Target, a flavodoxin from Ramlibacter: MDSVLVVVYSMTGTSRLLAERLCSQQGWPMGLLTDRHPRRGPGGMLRCVLDSLLQRCPAVRYDGPPPEDFHTVILIAPIWVYRLAAPMRSFIAEHRDGLHRAAVMVTMGSGGALNAFQEVERRLHRAPVLTCAFKAADVLAGHSDALALDFAATLRGTPSGPWGPLRSEALHAAGH

Starting binder, a 64-residue minibinder: MPTIEAFLVKAADEKEAKQIIYDFLREKGLDKLSFMYSNLGDNKYRVLFASGDIDNFLAVPPDQ

Co-folded model of the target and the binder:
Amino acid sequence: MDSVLVVVYSMTGTSRLLAERLCSQQGWPMGLLTDRHPRRGPGGMLRCVLDSLLQRCPAVRYDGPPPEDFHTVILIAPIWVYRLAAPMRSFIAEHRDGLHRAAVMVTMGSGGALNAFQEVERRLHRAPVLTCAFKAADVLAGHSDALALDFAATLRGTPSGPWGPLRSEALHAAGH
Amino acid sequence: MPTIEAFLVKAADEKEAKQIIYDFLREKGLDKLSFMYSNLGDNKYRVLFASGDIDNFLAVPPDQ
Repeated sequence: MDSVLVVVYSMTGTSRLLAERLCSQQGWPMGLLTDRHPRRGPGGMLRCVLDSLLQRCPAVRYDGPPPEDFHTVILIAPIWVYRLAAPMRSFIAEHRDGLHRAAVMVTMGSGGALNAFQEVERRLHRAPVLTCAFKAADVLAGHSDALALDFAATLRGTPSGPWGPLRSEALHAAGH
Repeated sequence: MPTIEAFLVKAADEKEAKQIIYDFLREKGLDKLSFMYSNLGDNKYRVLFASGDIDNFLAVPPDQ
């Protein structure tokens, strides 16, 4: 039995929306990671920038089932200044020994997903089993469902077949 | 209208695959789109995009 937990940090709600849709669709439990000290206004934004630049691990609260009880944990968080949002960094540092298999979803405004995926691998001391990046605008517009469905199918070991006969045939390997 | 575009990448191991995939994603700013990549086994990797208009993003500018 392959149990799955979703752990989400969200400051503005975009990552939370993605996580809620995923958990509702898949029937997975969700844990909420929040800041112990709220990030409000320009000062809160400055803290986000500084935490990323200095790679800080701020104080957090976690409300959810113990991650060590699950076969797979999906970490969902935004990207701040090309790095994983600092509260998720804190979660990984605290729970690393109990994160048996980790998968990652990030939400981003302008990129940084690849750097965030490498950061998770460094901090876990092993590669995530699956990684996915979402443009924040796609999540908010409701255009994220196809990738999220494929992510869930892949995680279950039932890789999606052709992505749609028309779309699969229209795509080619990068011009090699 | 959500579309998924898929690309196949052949690589000997995950380190090589990441290098190829990272370079591919950065070529035309594709790392700024919603994307996923996964290991298919047998030295094959898949890169997926959830873009409704990725053809325009991949195309040479139309007046070029």

The target site spans a helical face (A113 to E121), a strand (L130 to K135), further helical residues including L147 and D150, and a long loop around W163. All structures and binding outcomes here are computed predictions, and none comes from an assay. Replacements always refer to the binder, and each trial is compared with the current lead, initially the starting design.

## Trial 1

K44, in the binder's third strand, has no steady target contact. If we swap in K44→R, does the binder hold on any differently?

Prediction: Not really, and the current lead stays. Arginine keeps the positive charge and likewise finds no lasting partner.

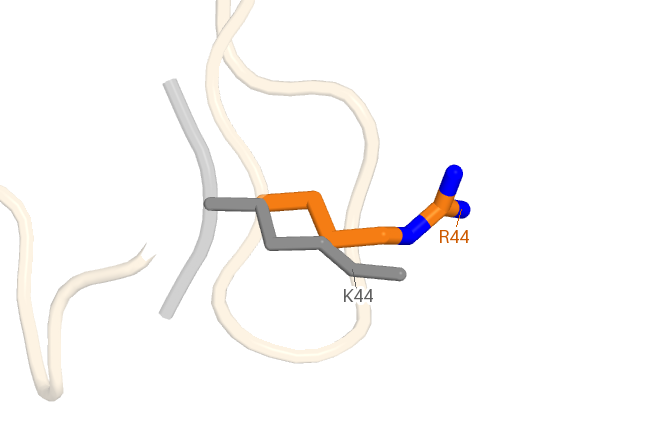
K44→R, with no target residue near enough to draw; close-ups show old side chains in gray, new ones in orange and target residues in blue. Each close-up shows one of several predicted models, with close polar atoms joined by dashes; the description keeps to bonds found in a majority of the models.

## Trial 2

R46, in the same strand, forms a salt bridge with target D150 and packs against W163. Does R46→Y enhance binding?

Prediction: No, it reduces binding sharply. Tyrosine only grazes target T154 and W163, and the salt bridge is gone. A rigid, neutral ring probably cannot substitute for arginine's charge and flexible hydrogen-bonding reach.

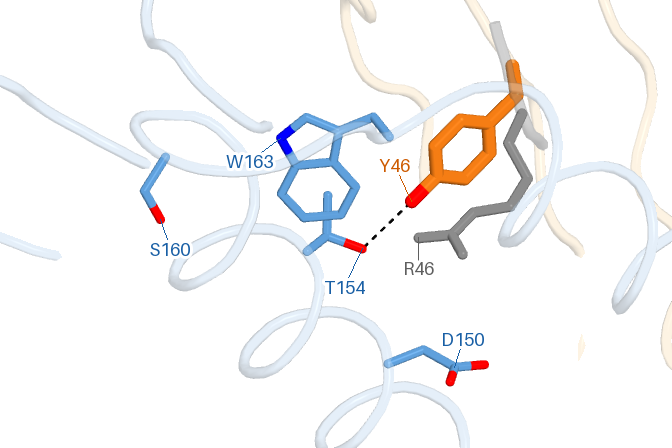
R46→Y beside target D150, T154, S160 and W163.

## Trial 3

Binder loop residue S34 rests on target F134 and hydrogen-bonds to D138 and the K135 backbone. Would S34→V tighten or loosen the grip?

Prediction: Loosen it greatly, leaving no reliable pose. Valine is branched and has no hydroxyl, so it likely crowds polar partners that it cannot satisfy.

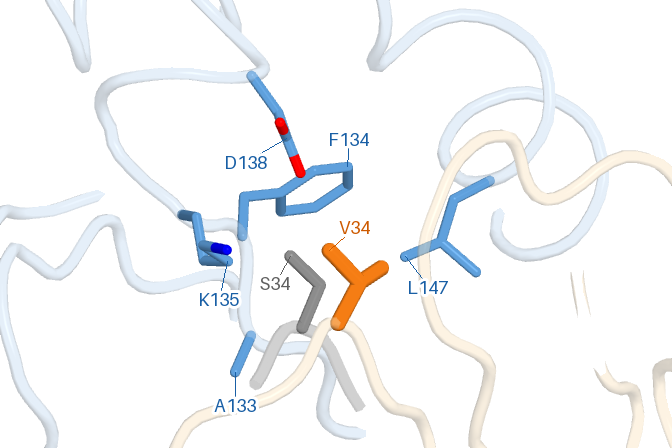
S34→V beside target F134, K135 and D138.

## Trial 4

Helix residue F24 touches target A174, loop residue D31 brushes M108, G111 and L114, and loop residue A50 meets L147. Is F24→Y/D31→L/A50→Y bad news for binding?

Prediction: Yes, very bad, and the binder cannot be placed with confidence. Tyrosine may be too bulky for alanine's space, but the three replacements cannot be separated.

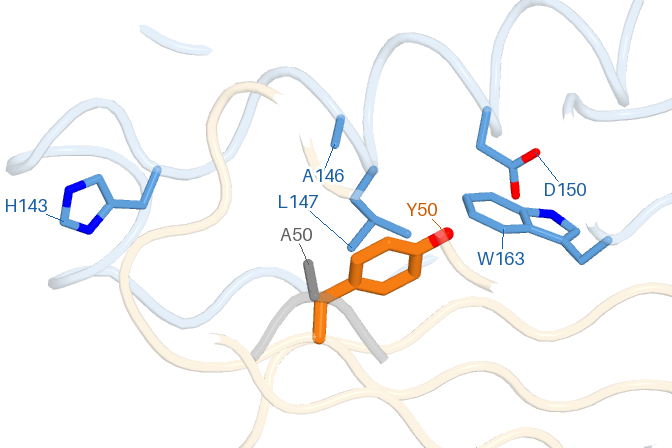
A50→Y beside target H143, A146, L147 and D150.

## Trial 5

A6, in the first strand, lacks a steady contact, helix residue L25 packs against target L114, and second-strand Y37 skims L130 and T131. Does A6→K/L25→K/Y37→Q change the binder's hold?

Prediction: Yes, it loses much of its hold, and no dependable pose emerges. Putting a charge against hydrophobic L114 is one possible cause among the three changes.

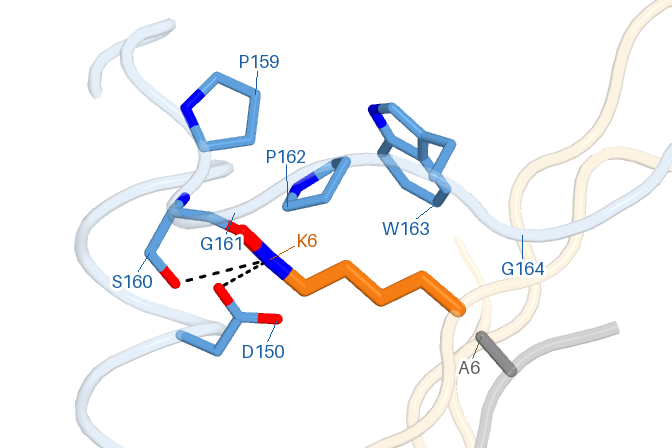
A6→K beside target D150 and the loop from P159 to G164.

## Trial 6

Helix residue F24 has target A174 as its only partner. Does F24→K enhance binding?

Prediction: Yes, it enhances binding, and this variant becomes the current lead. Lysine hardly reaches A174, while binder M1 gains target H143 and binder A50 leaves L147. These contacts do not explain the gain, though lysine may suit a largely exposed position better than an oily ring.

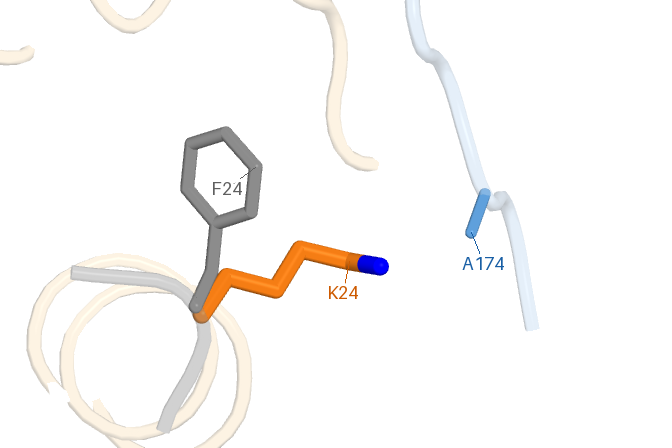
F24→K beside target A174.

## Trial 7

Third-strand L48 packs against target L147, D150 and W163. Would L48→R tighten or loosen the grip?

Prediction: Loosen it, so the current lead stays. R48 forms a salt bridge with D150 and a hydrogen bond to S160, but gives up L147 and W163. Binder R46 also loses its own bridge to D150, suggesting that the arginines compete in this arrangement.

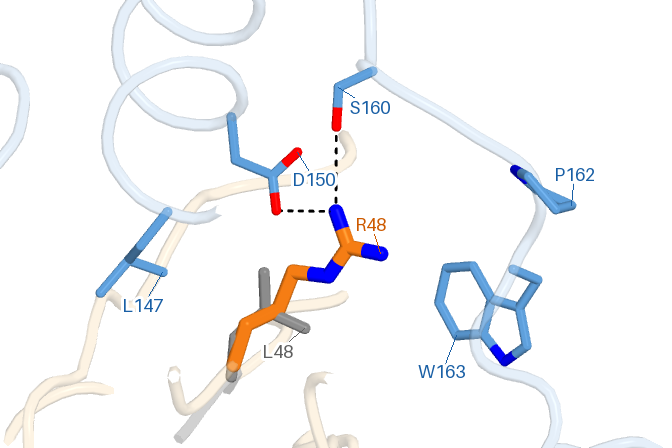
L48→R beside target L147, D150, S160 and W163.

## Trial 8

First-strand L8 touches target L166 and L171, helix residue E16 has no steady partner, and L48 lies against L147, D150 and W163. Is L8→K/E16→K/L48→R bad news for binding?

Prediction: Yes, decidedly so. The pose shifts, neither lysine finds a lasting contact, and binder M1, P2 and I4 lose their packing on target H143 and W163. R48 again pairs with D150. Its earlier penalty may account for part of the drop, but neither lysine can be singled out.

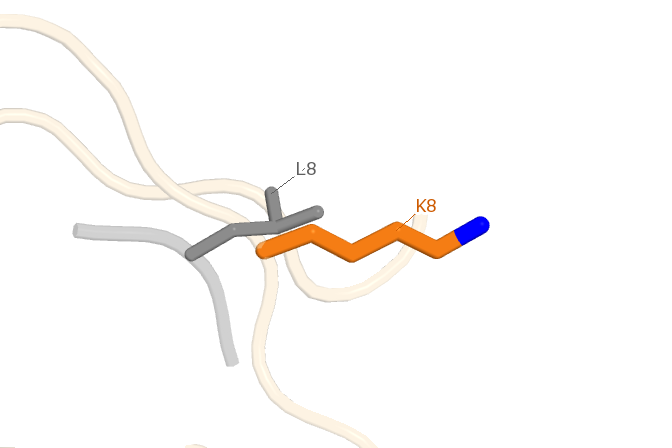
L8→K, with the earlier binder overlaid on the new pose and no target residue near enough to draw.

## Trial 9

First-strand F7 grazes target L166, A170 and L171, L8 packs against L166 and L171, and fourth-strand D55 has no steady contact. With F7→Y/L8→K/D55→L, does the binder hold on any differently?

Prediction: Yes, it holds on better, and all three replacements enter the current lead. Y7 packs against target R167 and K8 against L166, while L55 has no steady partner. Binder I4 moves from W163 to P162, A6 gains L166, and Q19 hydrogen-bonds to Q118, although the H143 contacts disappear. A better seating of the first strand on the target's loop may explain the gain, which belongs to the set.

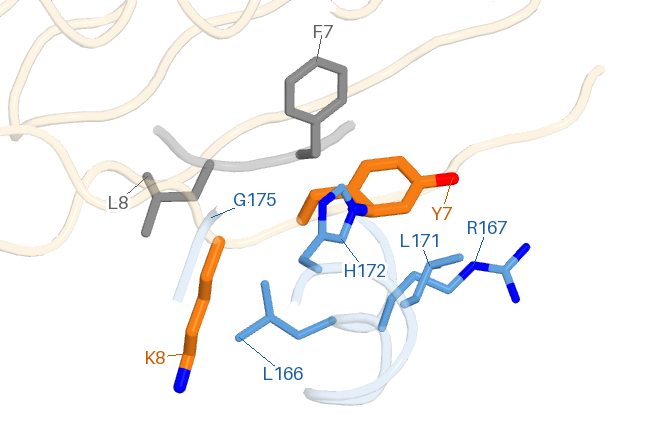
F7→Y/L8→K beside target L166, R167 and L171, with the earlier binder overlaid on the new pose.

## Trial 10

First-strand K10 has no steady contact, and helix residue Y22 covers target L114 and Q118. Fourth-strand N56 packs against W163 and hydrogen-bonds to the P162 and W163 backbone. Does K10→S/Y22→P/N56→Q enhance binding?

Prediction: No, it reduces binding. S10 stays unengaged, P22 keeps only L114, and Q56 bonds to the backbone of P162 and G164. Binder R26 and R46 lose hydrogen bonds to target Q118 and the S160 backbone, respectively. Proline may distort the helix, though its effect is not isolated.

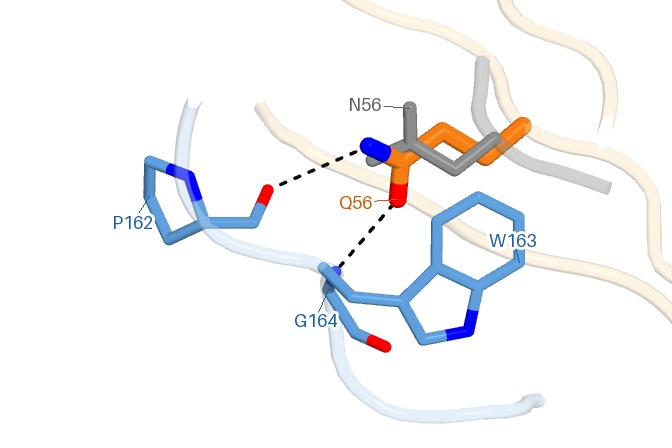
N56→Q beside target P162, W163 and G164.

## Trial 11

K10 makes no lasting contact from the first strand. Would K10→H tighten or loosen the grip?

Prediction: Neither, likely, and the current lead keeps lysine. H10 packs against target H172 and forms a backbone hydrogen bond with L171. Contacts this near the target's chain end may be too mobile to add much.

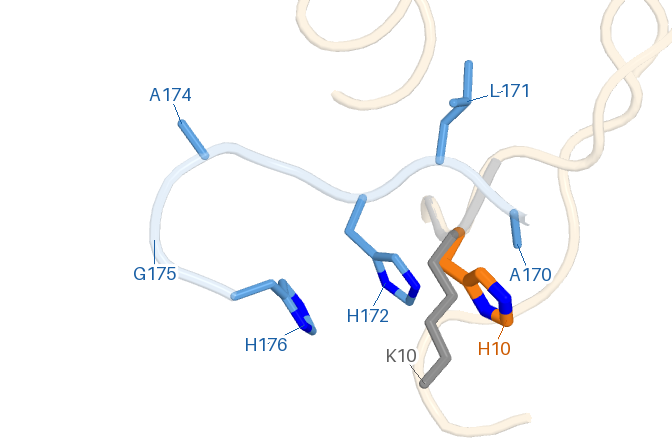
K10→H beside target A170, L171 and H172.

## Trial 12

L25 packs against target L114, Y37 pairs backbone to backbone with T131, and fourth-strand V60 has no steady partner. Is L25→Y/Y37→M/V60→L bad news for binding?

Prediction: Yes, by a wide margin. Y25 and M37 retain those contacts, and L60 gains none. However, binder R26 loses target L114 and Q118, and D31 loses L114. The larger ring at 25 could be displacing its neighbors, though the other replacements may contribute.

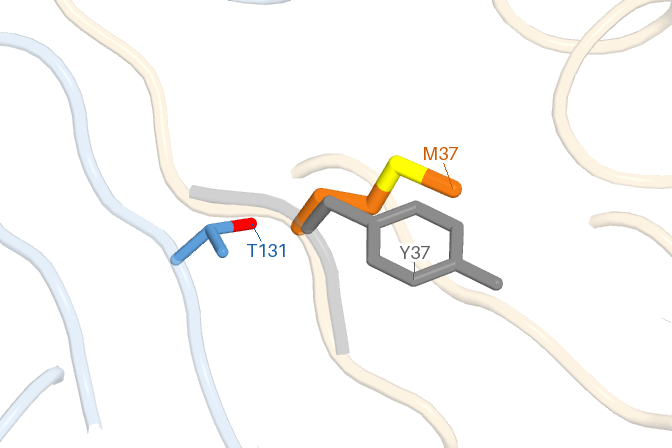
Y37→M beside target T131.

## Trial 13

Helix residues L25 and R26 both touch target L114, R26 also hydrogen-bonds to Q118, and Y37 pairs with the T131 backbone. If we swap in L25→F/R26→M/Y37→I, does the hold change?

Prediction: Yes, it weakens greatly. The L114 and T131 contacts survive, but methionine cannot supply the hydrogen bond to Q118. As in trial 12, that bond is lost, position 25 turns aromatic and Y37 is replaced, so any of these could matter.

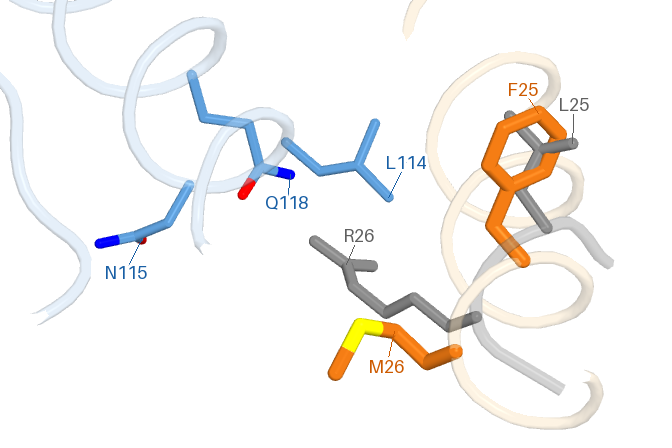
L25→F/R26→M beside target L114, N115 and Q118.

## Trial 14

In the current lead, L48 packs against target L147 and D150. Does L48→M enhance binding?

Prediction: No, binding is essentially unaltered, and leucine stays. Methionine touches the same residues, probably because it is similarly sized and nonpolar.

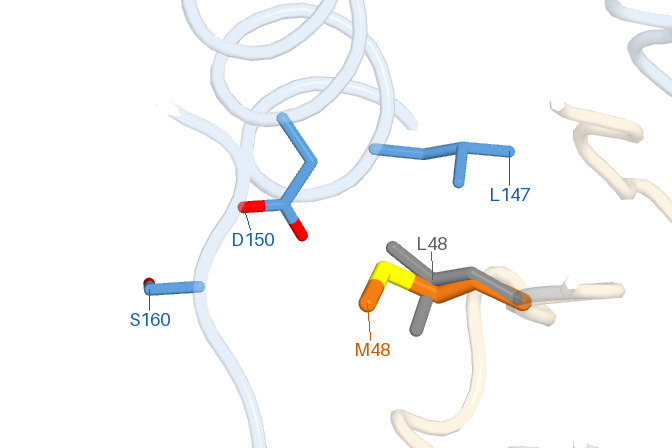
L48→M beside target L147, D150 and S160.

## Trial 15

L48 still lies against target L147 and D150. Would L48→R tighten or loosen the grip of the current lead?

Prediction: Neither, likely, so it is not adopted. R48 forms a salt bridge with D150, hydrogen-bonds to the S160 backbone and, unlike in trial 7, keeps L147. Binder R46 loses no contact this time. Those differences may explain why the same replacement is now tolerated.

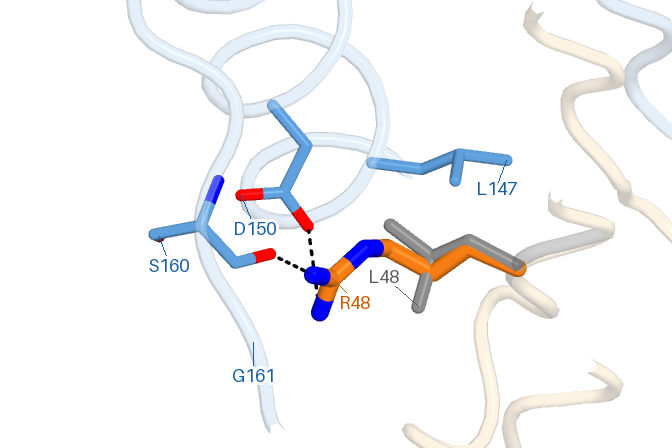
L48→R beside target L147, D150, S160 and G161.

## Trial 16

K8 rests against target L166. Is K8→L, which restores the starting residue, bad news for binding?

Prediction: No, neither good nor bad, and lysine stays. Leucine keeps L166 and adds A170 and a backbone hydrogen bond with L171. Either side chain can apparently offer enough hydrocarbon here, suggesting that trial 9 owes its gain more to Y7, L55 or both.

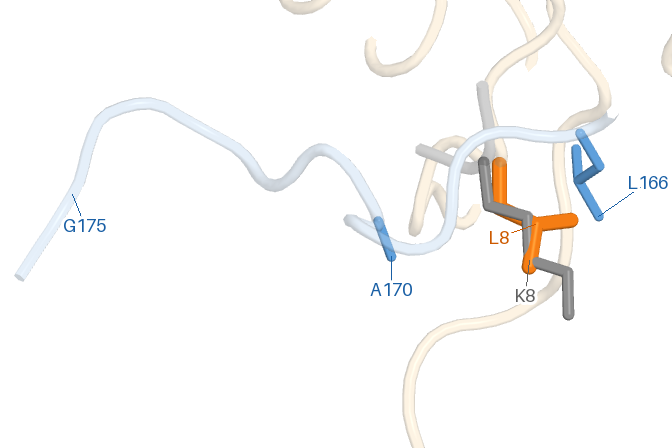
K8→L beside target L166, A170 and G175.

## Trial 17

Second-strand M36 packs against target L130, C132, D150 and F151, L48 meets L147 and D150, and fourth-strand I54 brushes G161 and P162. Does M36→F/L48→D/I54→A change the binder's hold?

Prediction: Yes, it loses hold and is set aside. F36 keeps methionine's partners and adds T154, A54 has no steady contact, and binder Y37 loses its pairing with T131. D48 gives up L147 and puts a negative charge near D150. Repulsion is a plausible cause, although it is not tested alone.

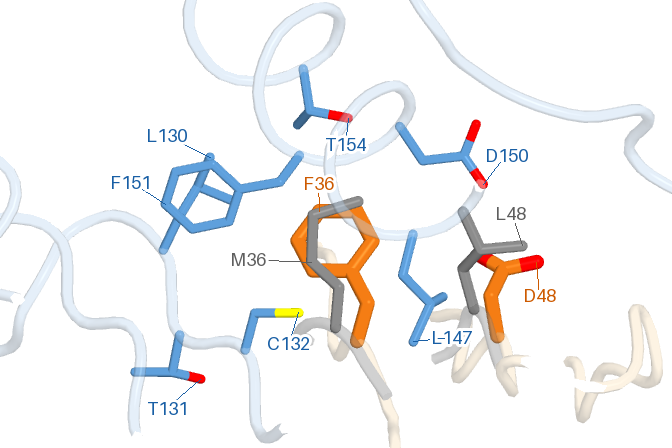
M36→F/L48→D beside target L130, C132, L147, D150, F151 and T154.

## Trial 18

K8 touches target L166, helix residue K18 forms a salt bridge with E121, and S34 hydrogen-bonds to D138 and the K135 backbone. Does K8→L/K18→H/S34→A enhance binding?

Prediction: No, it reduces binding severely, and no trustworthy pose remains. K8→L alone is neutral, which points toward the other replacements. Histidine is shorter than lysine and usually uncharged, while alanine, like valine in trial 3, lacks serine's hydroxyl.

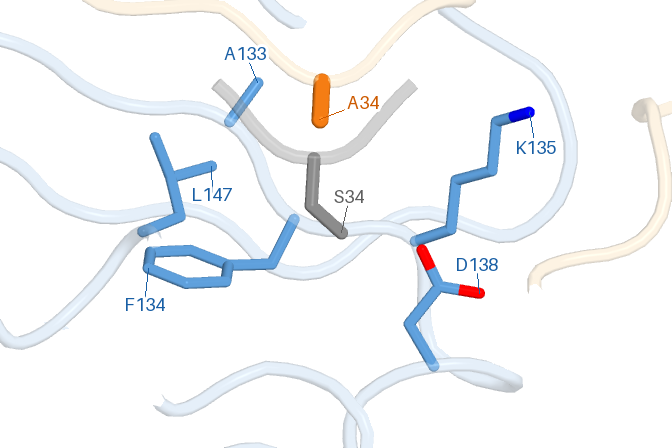
S34→A beside target F134, K135 and D138.

## What the target wants

The best design comes from trial 9 and carries F7→Y/L8→K/F24→K/D55→L. It is predicted to bind far better than the start, with a confidently modelled interface.

Final binder: MPTIEAYKVKAADEKEAKQIIYDKLREKGLDKLSFMYSNLGDNKYRVLFASGDILNFLAVPPDQ

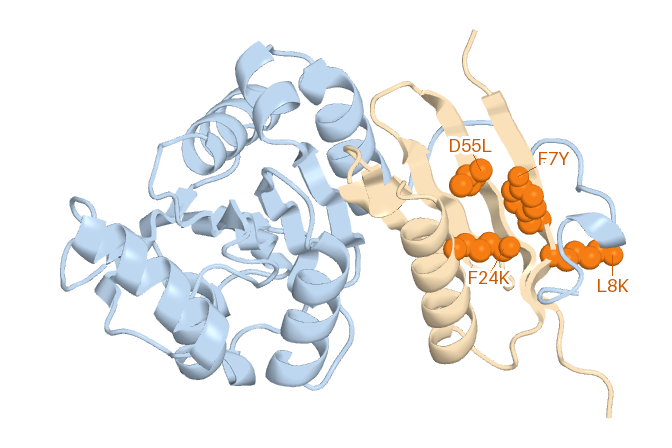
The whole final complex, with the target in pale blue, the binder in pale orange and the side chains changed from the start as orange spheres.

The predictions favor a binder strand lying along the target's strand, with backbone hydrogen bonds from F35 to target A133 and from Y37 to T131. Hydrophobic side chains anchor it: F35 against A113, L114, F117 and A133, and M36 against L130, C132 and F151. Binder Y22, L25 and R26 cover target L114, while Q19 and R26 hydrogen-bond to Q118 and K18 pairs with E121. The binder's first strand, including Y7, follows the target's long loop, which N56 also holds.

Single replacements give the firmest guidance. The predictions favor a small hydroxyl-bearing residue at 34, facing target K135 and D138, and arginine at 46, which in the final design bonds to the backbone from S160 to P162. Lysine is preferred over phenylalanine at 24. Leucine or methionine suits 48, where arginine is at best neutral, and positions 8, 10 and 44 tolerate the alternatives tried singly.

They disfavor valine at 34 and tyrosine at 46. Less certainly, because these changes come in combinations, they argue against an acid facing target D150, proline at 22, a ring or charge at 25, replacing Y37, and losing the polar links to Q118 and E121.